# Design review: a minibinder for NusB

The target is the transcription antitermination protein NusB from Pseudomonadota.

Target sequence: MSGTAERRRGNGARALARKLALQSLYRWQLNPCPWQDLVLEFDLAEEAPRTDREHFTSLVRTVAEQREELDAQLAQWLDRPPAELDPVEHAALWIGLAELRSHPEIPFRVAITEAVGLARRFGATDGHKFVNAVMDRAARALRPHEH

Starting binder sequence: SLYILYLELRLVAFNIISRLPGPEAEAFKARFGPIKDPREYAEAIIEWLRKNPIRGAEELRREAEAILREVEEEERRRRR

Folding the sequences together gives this model.
């Protein structure tokens, strides 16, 4: 009982980390800054006490430091240049790809589902279908042994 | 540019959606998702915030109003 409740809160805290990372990475595309500033802004968010700070930090740092490599990988699975992506969908894909590449403790189906969920909740109409197609290709390439 | 101001309004919308229960968030997205014109979007968001007293509505409304003023200024510049 206690372990299940803690695991559910841990999953919720990580889901909040993804949501706040999406918001931060959306803003970052508009007004670029060092990733450390995104963490400082996160610390002021009302949701911060309930959020997995380490996961948030890992996501925004990874994307900010590896943006060019992440976009080069995405370009292999996209039907358009990464620069033409809707900013919400782009950030959702960055988060999903960062998890697939750098967080083997996260099952690939979870990484896909969460990225699609971000795009469904915050993105344009039908953008989540696009995100799902790209993430499916990414997971096949990056997690072949999990399939 | 007007496109950048539209994207700033989407960030205000992100903050609204974050504070709504799922069904209300879906209704908000269905209403606001089709709006691409920054002036129309800002005006609709401001009116919605007056009618829906979510947490932080006054601050979010002020942000949208500031963006609307920038939209109006940019539209005036383009008409010249």
């Amino acid at each position: 009982m206690s372990g299940t409740a803690e695991r559910r809160r841990g999953n919720g805290a990580r889901a909040l980390a993804r949501k706040l990372a999406l918001q931060s990475l959306y803003r970052w595309q508009l007004n670029p800054c060092p990733w450390q500033d995104l963490v400082l802004e996160f610390d002021l968010a009302e949701e911060a006490p309930r959020t997995d700070r380490e996961h948030f930090t890992s996501l925004v740092r990874t994307v900010a430091e590896q943006r060019e490599e992440l976009d080069a990988q995405l370009a292999q699975w996209l039907d358009r240049p990464p620069a033409e992506l809707d900013p919400v969908e782009h950030a959702a894909l960055w988060i999903g790809l960062a998890e697939l590449r750098s967080h083997p403790e996260i099952p690939f189906r979870v990484a896909i589902t969460e990225a699609v969920g971000l795009a469904r909740r915050f993105g344009a109409t039908d953008g989540h279908k696009f995100v799902n197609a790209v993430m499916d290709r990414a997971a096949r390439a990056l997690r072949p042994h999990e399939h | 540019s007007l496109y950048i101001l539209y994207l700033e309004l989407r960030l205000v919308a992100f903050n609204i959606i974050s504070r709504l229960p799922g069904p209300e968030a879906e209704a908000f997205k269905a209403r606001f998702g089709p709006i691409k014109d920054p002036r129309e979007y800002a005006e609709a968001i401001i009116e919605w915030l007056r009618k829906n007293p979510i947490r932080g509505a006054e601050e979010l409304r002020r942000e949208a109003e500031a963006i609307l003023r920038e939209v109006e200024e940019e539209e005036r510049r383009r008409r010249r």

All structures and binding outcomes here are computational predictions, not measured results.

## The first helix and the binder's loops

L7F/N15Q makes the binder far less likely to bind, by the model, and the starting design remains the reference. In that design, binder L7 rests against NusB Y26, L30 and P87, with a backbone hydrogen bond to Y26, while binder N15 hydrogen-bonds to NusB Q23. The variant cannot be placed reliably on the target. Both side chains grow and may no longer fit, but their effects cannot be separated.

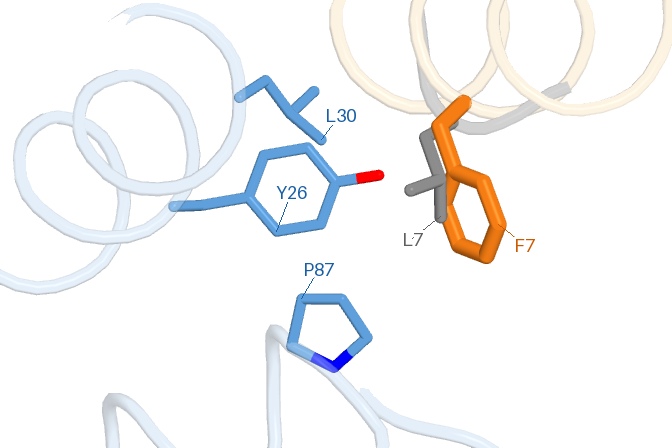
L7F beside NusB Y26, L30 and P87, with the old side chain in gray, the new one in orange and target residues in blue. Only one of the repeated predictions is pictured each time, with dashes for its possible hydrogen bonds; only those that persist from model to model count as bonds in the text.

With F14E/R55E, predicted affinity falls steeply, and no dependable binding mode remains. Binder F14 had nestled among NusB L22, Q23 and F122, and binder loop residue R55 had formed a salt bridge with NusB E46. One mutation would bury a charge in a largely nonpolar patch and the other would set two acids together, so either could explain the loss.

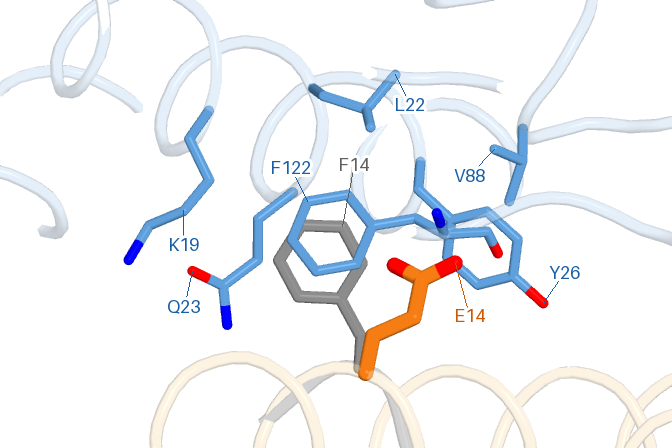
F14E, overlaid on the earlier design's pose, with NusB L22, Q23, Y26, V88 and F122.

The single mutation L20N is predicted to be severely damaging. Binder L20, in the loop after the first helix, has no lasting contact with NusB, yet without it the model finds no convincing complex. The contacts do not explain this; the leucine may help hold the binder's own shape.

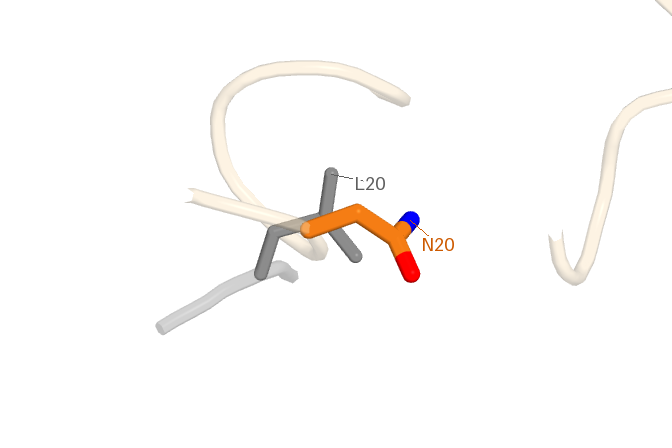
L20N in the binder's loop, with no target residue close enough to draw.

R10F/N15Q is far inferior by the score. The reference has a salt bridge from binder R10 to NusB D86, as well as the hydrogen bond from binder N15 to NusB Q23, whereas the variant has no reliable placement. Phenylalanine cannot replace the charge pair, but N15Q also appears in the first variant and could be responsible in both.

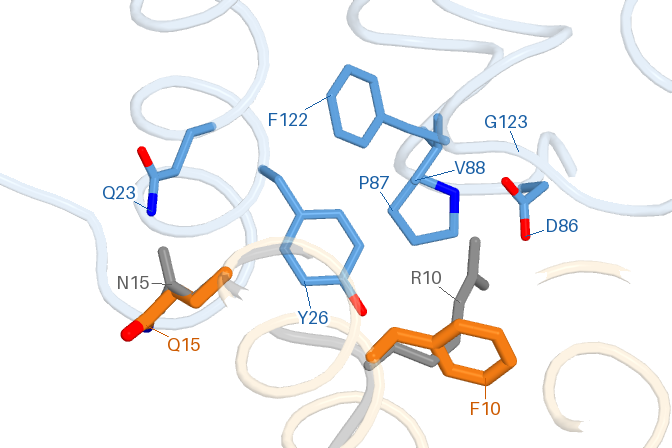
R10F/N15Q, overlaid on the earlier design's pose, near NusB Q23, Y26, D86 and F122.

L7F/L11W/S18E is predicted to diminish binding. Binder F7 keeps the leucine's contacts, and binder W11 adds NusB Q23 to the packing against Y26 and R27. Where binder S18 only grazed the target, E18 forms salt bridges with NusB K19 and R121 and touches F122, but also approaches the like-charged NusB E47. Binder N15 loses its hydrogen bond to NusB Q23, and binder R55 its salt bridge to NusB E46. These losses and the repulsion may outweigh the new pairings.

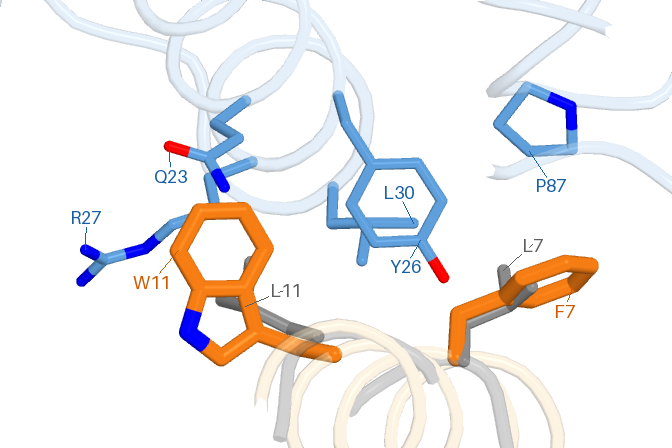
L7F and L11W with NusB Q23, Y26, R27, L30 and P87.

For L7M/L20E/R55E, predicted affinity drops sharply, so the starting design is still the reference. No trustworthy complex shows whether methionine can take over binder L7's packing against NusB Y26, L30 and P87. The variant also removes binder L20, already costly to replace, and reverses the charge facing NusB E46, so L7M cannot be judged alone.

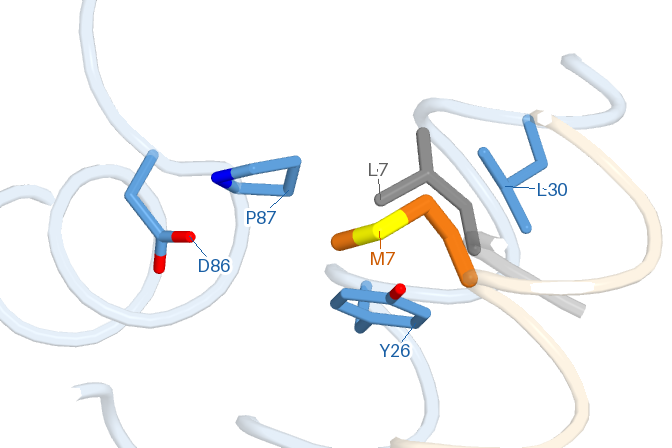
L7M, overlaid on the earlier design's pose, with NusB Y26, L30, D86 and P87.

## The rim around NusB K19 and R121

G22E is predicted to boost binding, and this variant becomes the reference. Position 22 opens the binder's second helix, and neither glycine nor glutamate makes a steady target contact at this stage. Nearby, however, binder L20 gains a backbone hydrogen bond to NusB R121. Replacing a flexible glycine may settle the loop, and an acid may suit this positively charged part of the target.

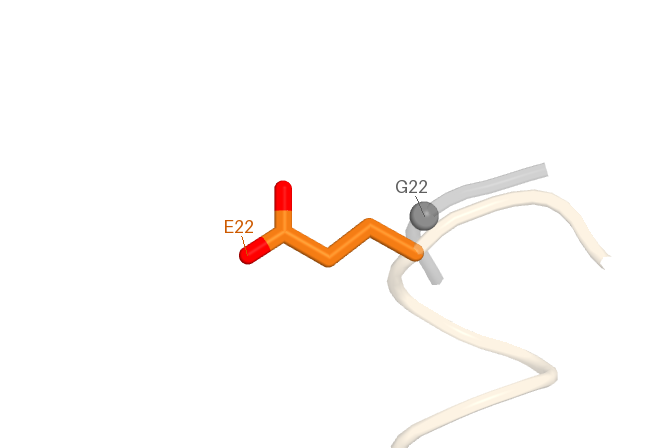
G22E in the binder's second helix, with no target residue near enough to draw.

N15M/S18L is inferior by the score and is set aside. In the reference, binder N15 and S18 hydrogen-bond to NusB Q23 and K19, respectively. The methionine merely leans on NusB Q23, and the leucine lies against NusB K19, E47 and F122. Binder R19 and R55 gain salt bridges to NusB E47, although R55 also nears the like-charged NusB R50. Covering polar target groups without supplying hydrogen bonds is a plausible cost.

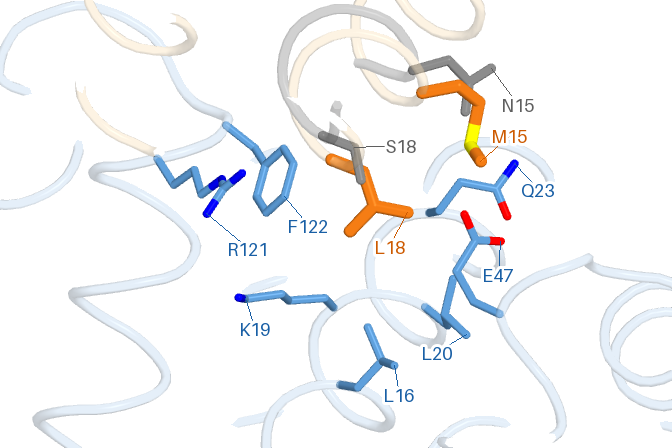
N15M/S18L with NusB K19, Q23, E47, R121 and F122.

## The central patch around NusB Y26 and F122

With L11F/F14L, predicted affinity rises, and both mutations join G22E in the reference. Binder F11 keeps the contacts with NusB Y26 and R27 and extends to Q23. The smaller binder L14 trades NusB L22 and Q23 for Y26 and V88 while retaining F122. Binder S18 gains a backbone hydrogen bond to NusB K19 and a hydrogen bond to Q23, and binder R55 now also lies against NusB E46. Moving the aromatic ring one helical turn may seat the helix better, though neither mutation is tested alone.

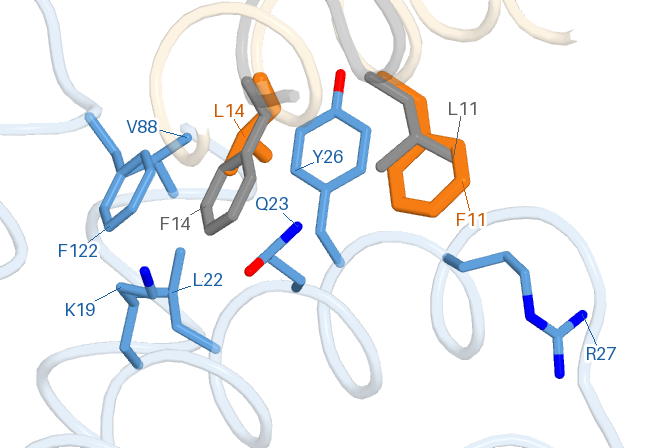
L11F/F14L among NusB L22, Q23, Y26, R27, V88 and F122.

F11L/L14F/S18A is much less likely to bind, by the model. Binder positions 11 and 14 return to their original residues and contacts. Binder A18 still touches NusB F122 but loses the serine's hydrogen bonds to NusB K19 and Q23. The fall is larger than the preceding gain, which suggests that losing the hydroxyl adds to the cost of the reversal.

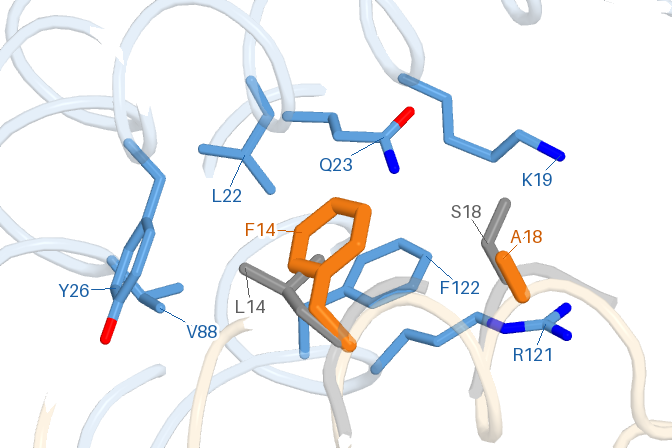
L14F and S18A with NusB K19, L22, Q23, R121 and F122.

E8V/L14E/L20R is predicted to be highly damaging, and the model cannot settle on a complex. Binder E8 had only brushed NusB L30, whereas binder L14 had fitted against NusB Y26, V88 and F122, and binder L20 had made a backbone hydrogen bond to NusB R121. A charge in the central patch and the loss of the loop leucine are both likely causes.

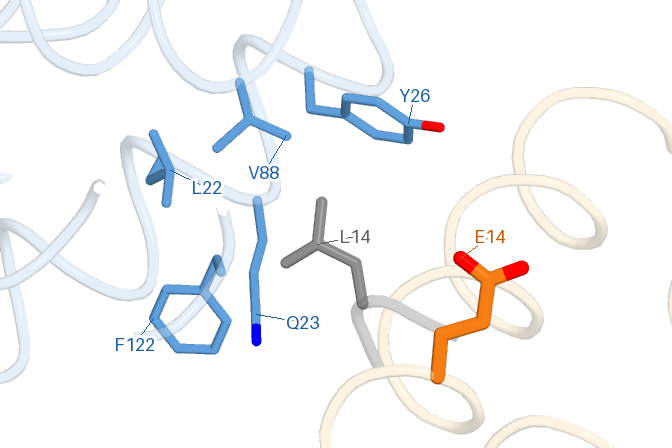
L14E with NusB L22, Q23, Y26, V88 and F122.

I4K/F11Y/F32L is superior by the score, and all three mutations pass into the reference. Binder K4 just reaches NusB L30 and N31, where isoleucine had no steady contact. Binder Y11 covers NusB Q23, Y26 and R27 as phenylalanine did, and position 32, in the binder's second helix, stays off the interface. These small changes do not clearly explain the gain. Tyrosine may suit the partly polar surroundings, but no one mutation can be credited.

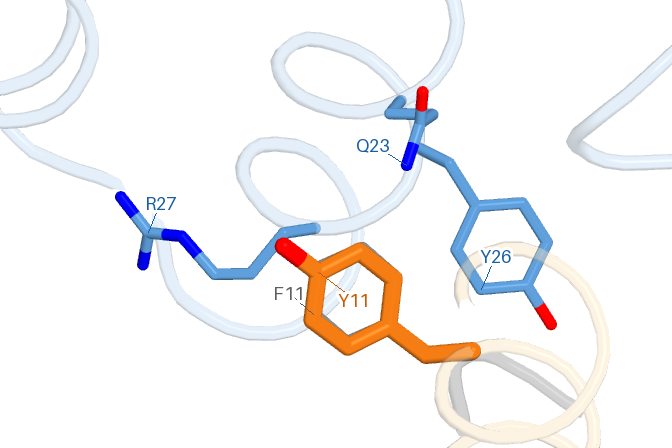
F11Y against NusB Q23, Y26 and R27.

## NusB F122 and its charged neighbours

S18D is predicted to be tolerated, with essentially no change, and the reference keeps serine. The aspartate exchanges hydrogen bonds to NusB K19 for a salt bridge and retains the contacts with NusB Q23 and F122, but sits near the acidic NusB E47. Binder K4 gains hydrogen bonds to NusB N31 and the L30 backbone. Meanwhile, binder N15 loses its bond to NusB Q23, and binder R10 and K29 stop packing against NusB Y26 and R121, respectively. The gains and losses appear to cancel.

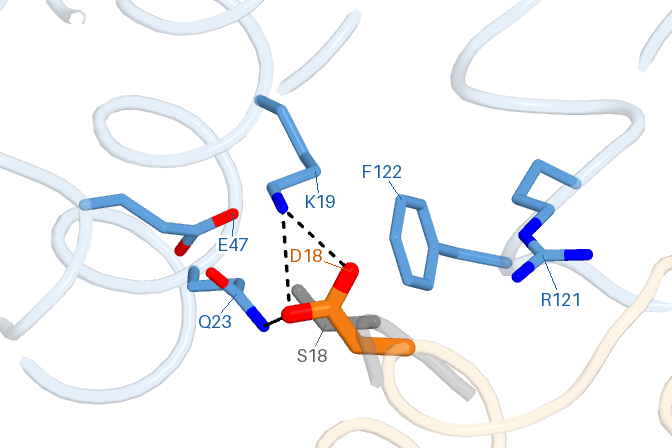
S18D with NusB K19, Q23, E47, R121 and F122.

E8R/L14E/K29E is predicted to diminish binding greatly, leaving no credible bound arrangement. Binder E8 is peripheral, but L14E again puts an acid where leucine met NusB Y26, V88 and F122. Binder K29, on the second helix, had hydrogen-bonded to the backbone of NusB R120 and R121, a donor role that glutamate cannot fill. Every variant with glutamate at position 14 fares very badly, though each carries other mutations.

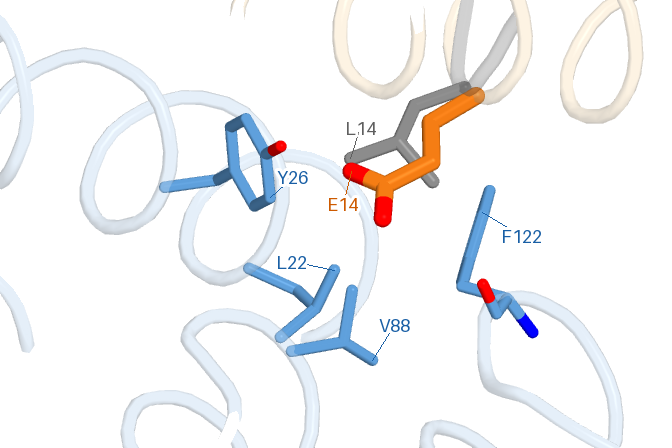
L14E, overlaid on the earlier design's pose, with NusB L22, Y26, V88 and F122.

I17R lowers predicted affinity. Binder I17 lies against NusB R121 and F122 and has a backbone hydrogen bond to R121. The arginine hydrogen-bonds to the backbone of both but packs against only F122. Binder K29 loses its hold on NusB R121, and binder L14 shifts from NusB V88 to Q23. The long, charged side chain seems to unsettle neighbouring contacts that the compact isoleucine allows.

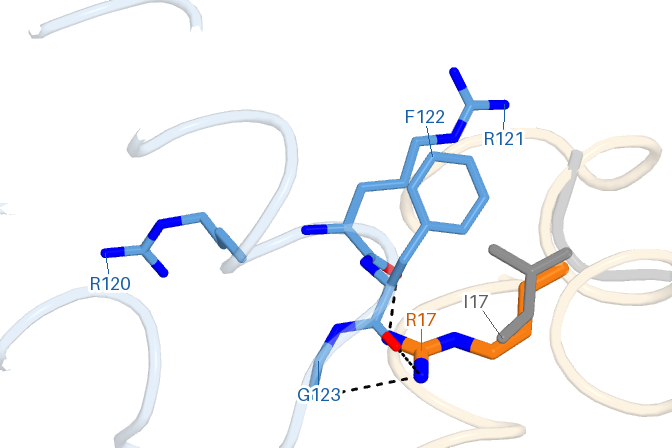
I17R beside NusB R120, R121, F122 and G123.

K4T/L14M/L20D is far less likely to bind, by the model, and is not carried forward. The binder shifts on the target, and none of the three positions keeps a steady contact, so position 14 no longer meets NusB Y26, V88 or F122. Binder R10 comes off NusB Y26, and binder I17 and S18 lose their backbone hydrogen bonds to NusB R121 and K19. The earlier L20N result makes L20D a suspect, but the other mutations may contribute.

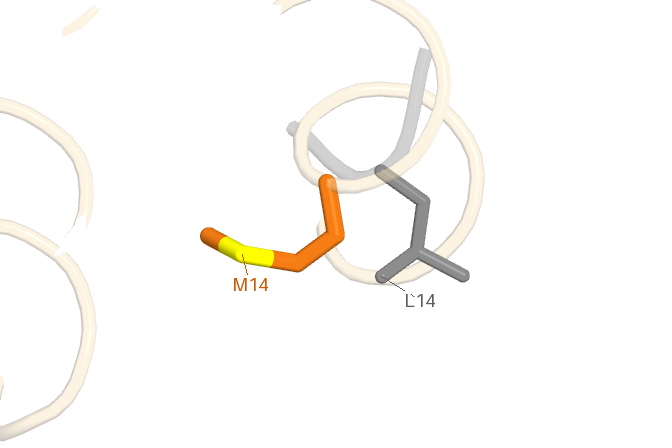
L14M, with the old binder overlaid on the new pose and no target residue close enough to draw.

## The whole interface

The best design carries I4K/L11Y/F14L/G22E/F32L. By the model, it is far more likely to bind than the starting design, and its interface is predicted with confidence. In this complex, binder E22 forms a salt bridge with NusB R121, a contact absent when the mutation first appears.

Final binder sequence: SLYKLYLELRYVALNIISRLPEPEAEAFKARLGPIKDPREYAEAIIEWLRKNPIRGAEELRREAEAILREVEEEERRRRR

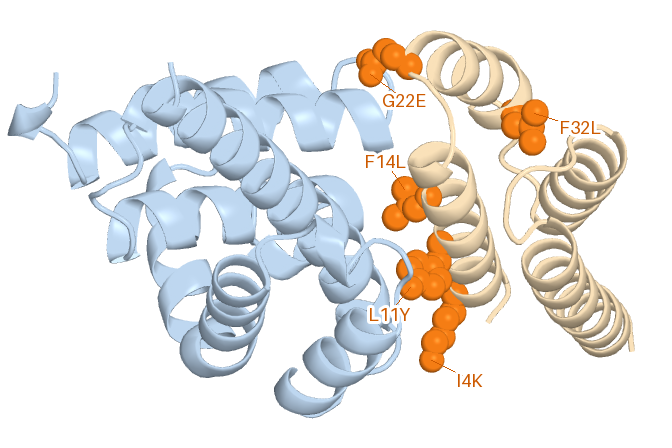
The final complex, with NusB in pale blue, the binder in pale orange and side chains that differ from the start as orange spheres.

The predictions favor a first helix that lays a mostly nonpolar stripe across NusB. Binder L7 meets NusB L30 and P87, and a tyrosine or phenylalanine at position 11 covers NusB Q23, Y26 and R27. That ring is paired with leucine at 14, against NusB Y26, V88 and F122, while isoleucine at 17 rests on NusB R121 and F122.

Around this stripe, the model prefers polar partners. Binder N15 and a small hydrogen-bonding residue at 18, serine or aspartate, serve NusB Q23 and K19. Binder R10 and R55 pair with NusB D86 and E46, binder E22 with NusB R121, and binder K29 with the backbone of NusB R120 and R121.

Single mutations argue against arginine at 17 and asparagine at 20, and every variant that gives up binder L20 is predicted to bind far worse. With less certainty, since they come only in combinations, the predictions also disfavor an acid at 14, glutamine at 15, nonpolar residues at 10, 15 or 18, and charge reversals at 29 or 55.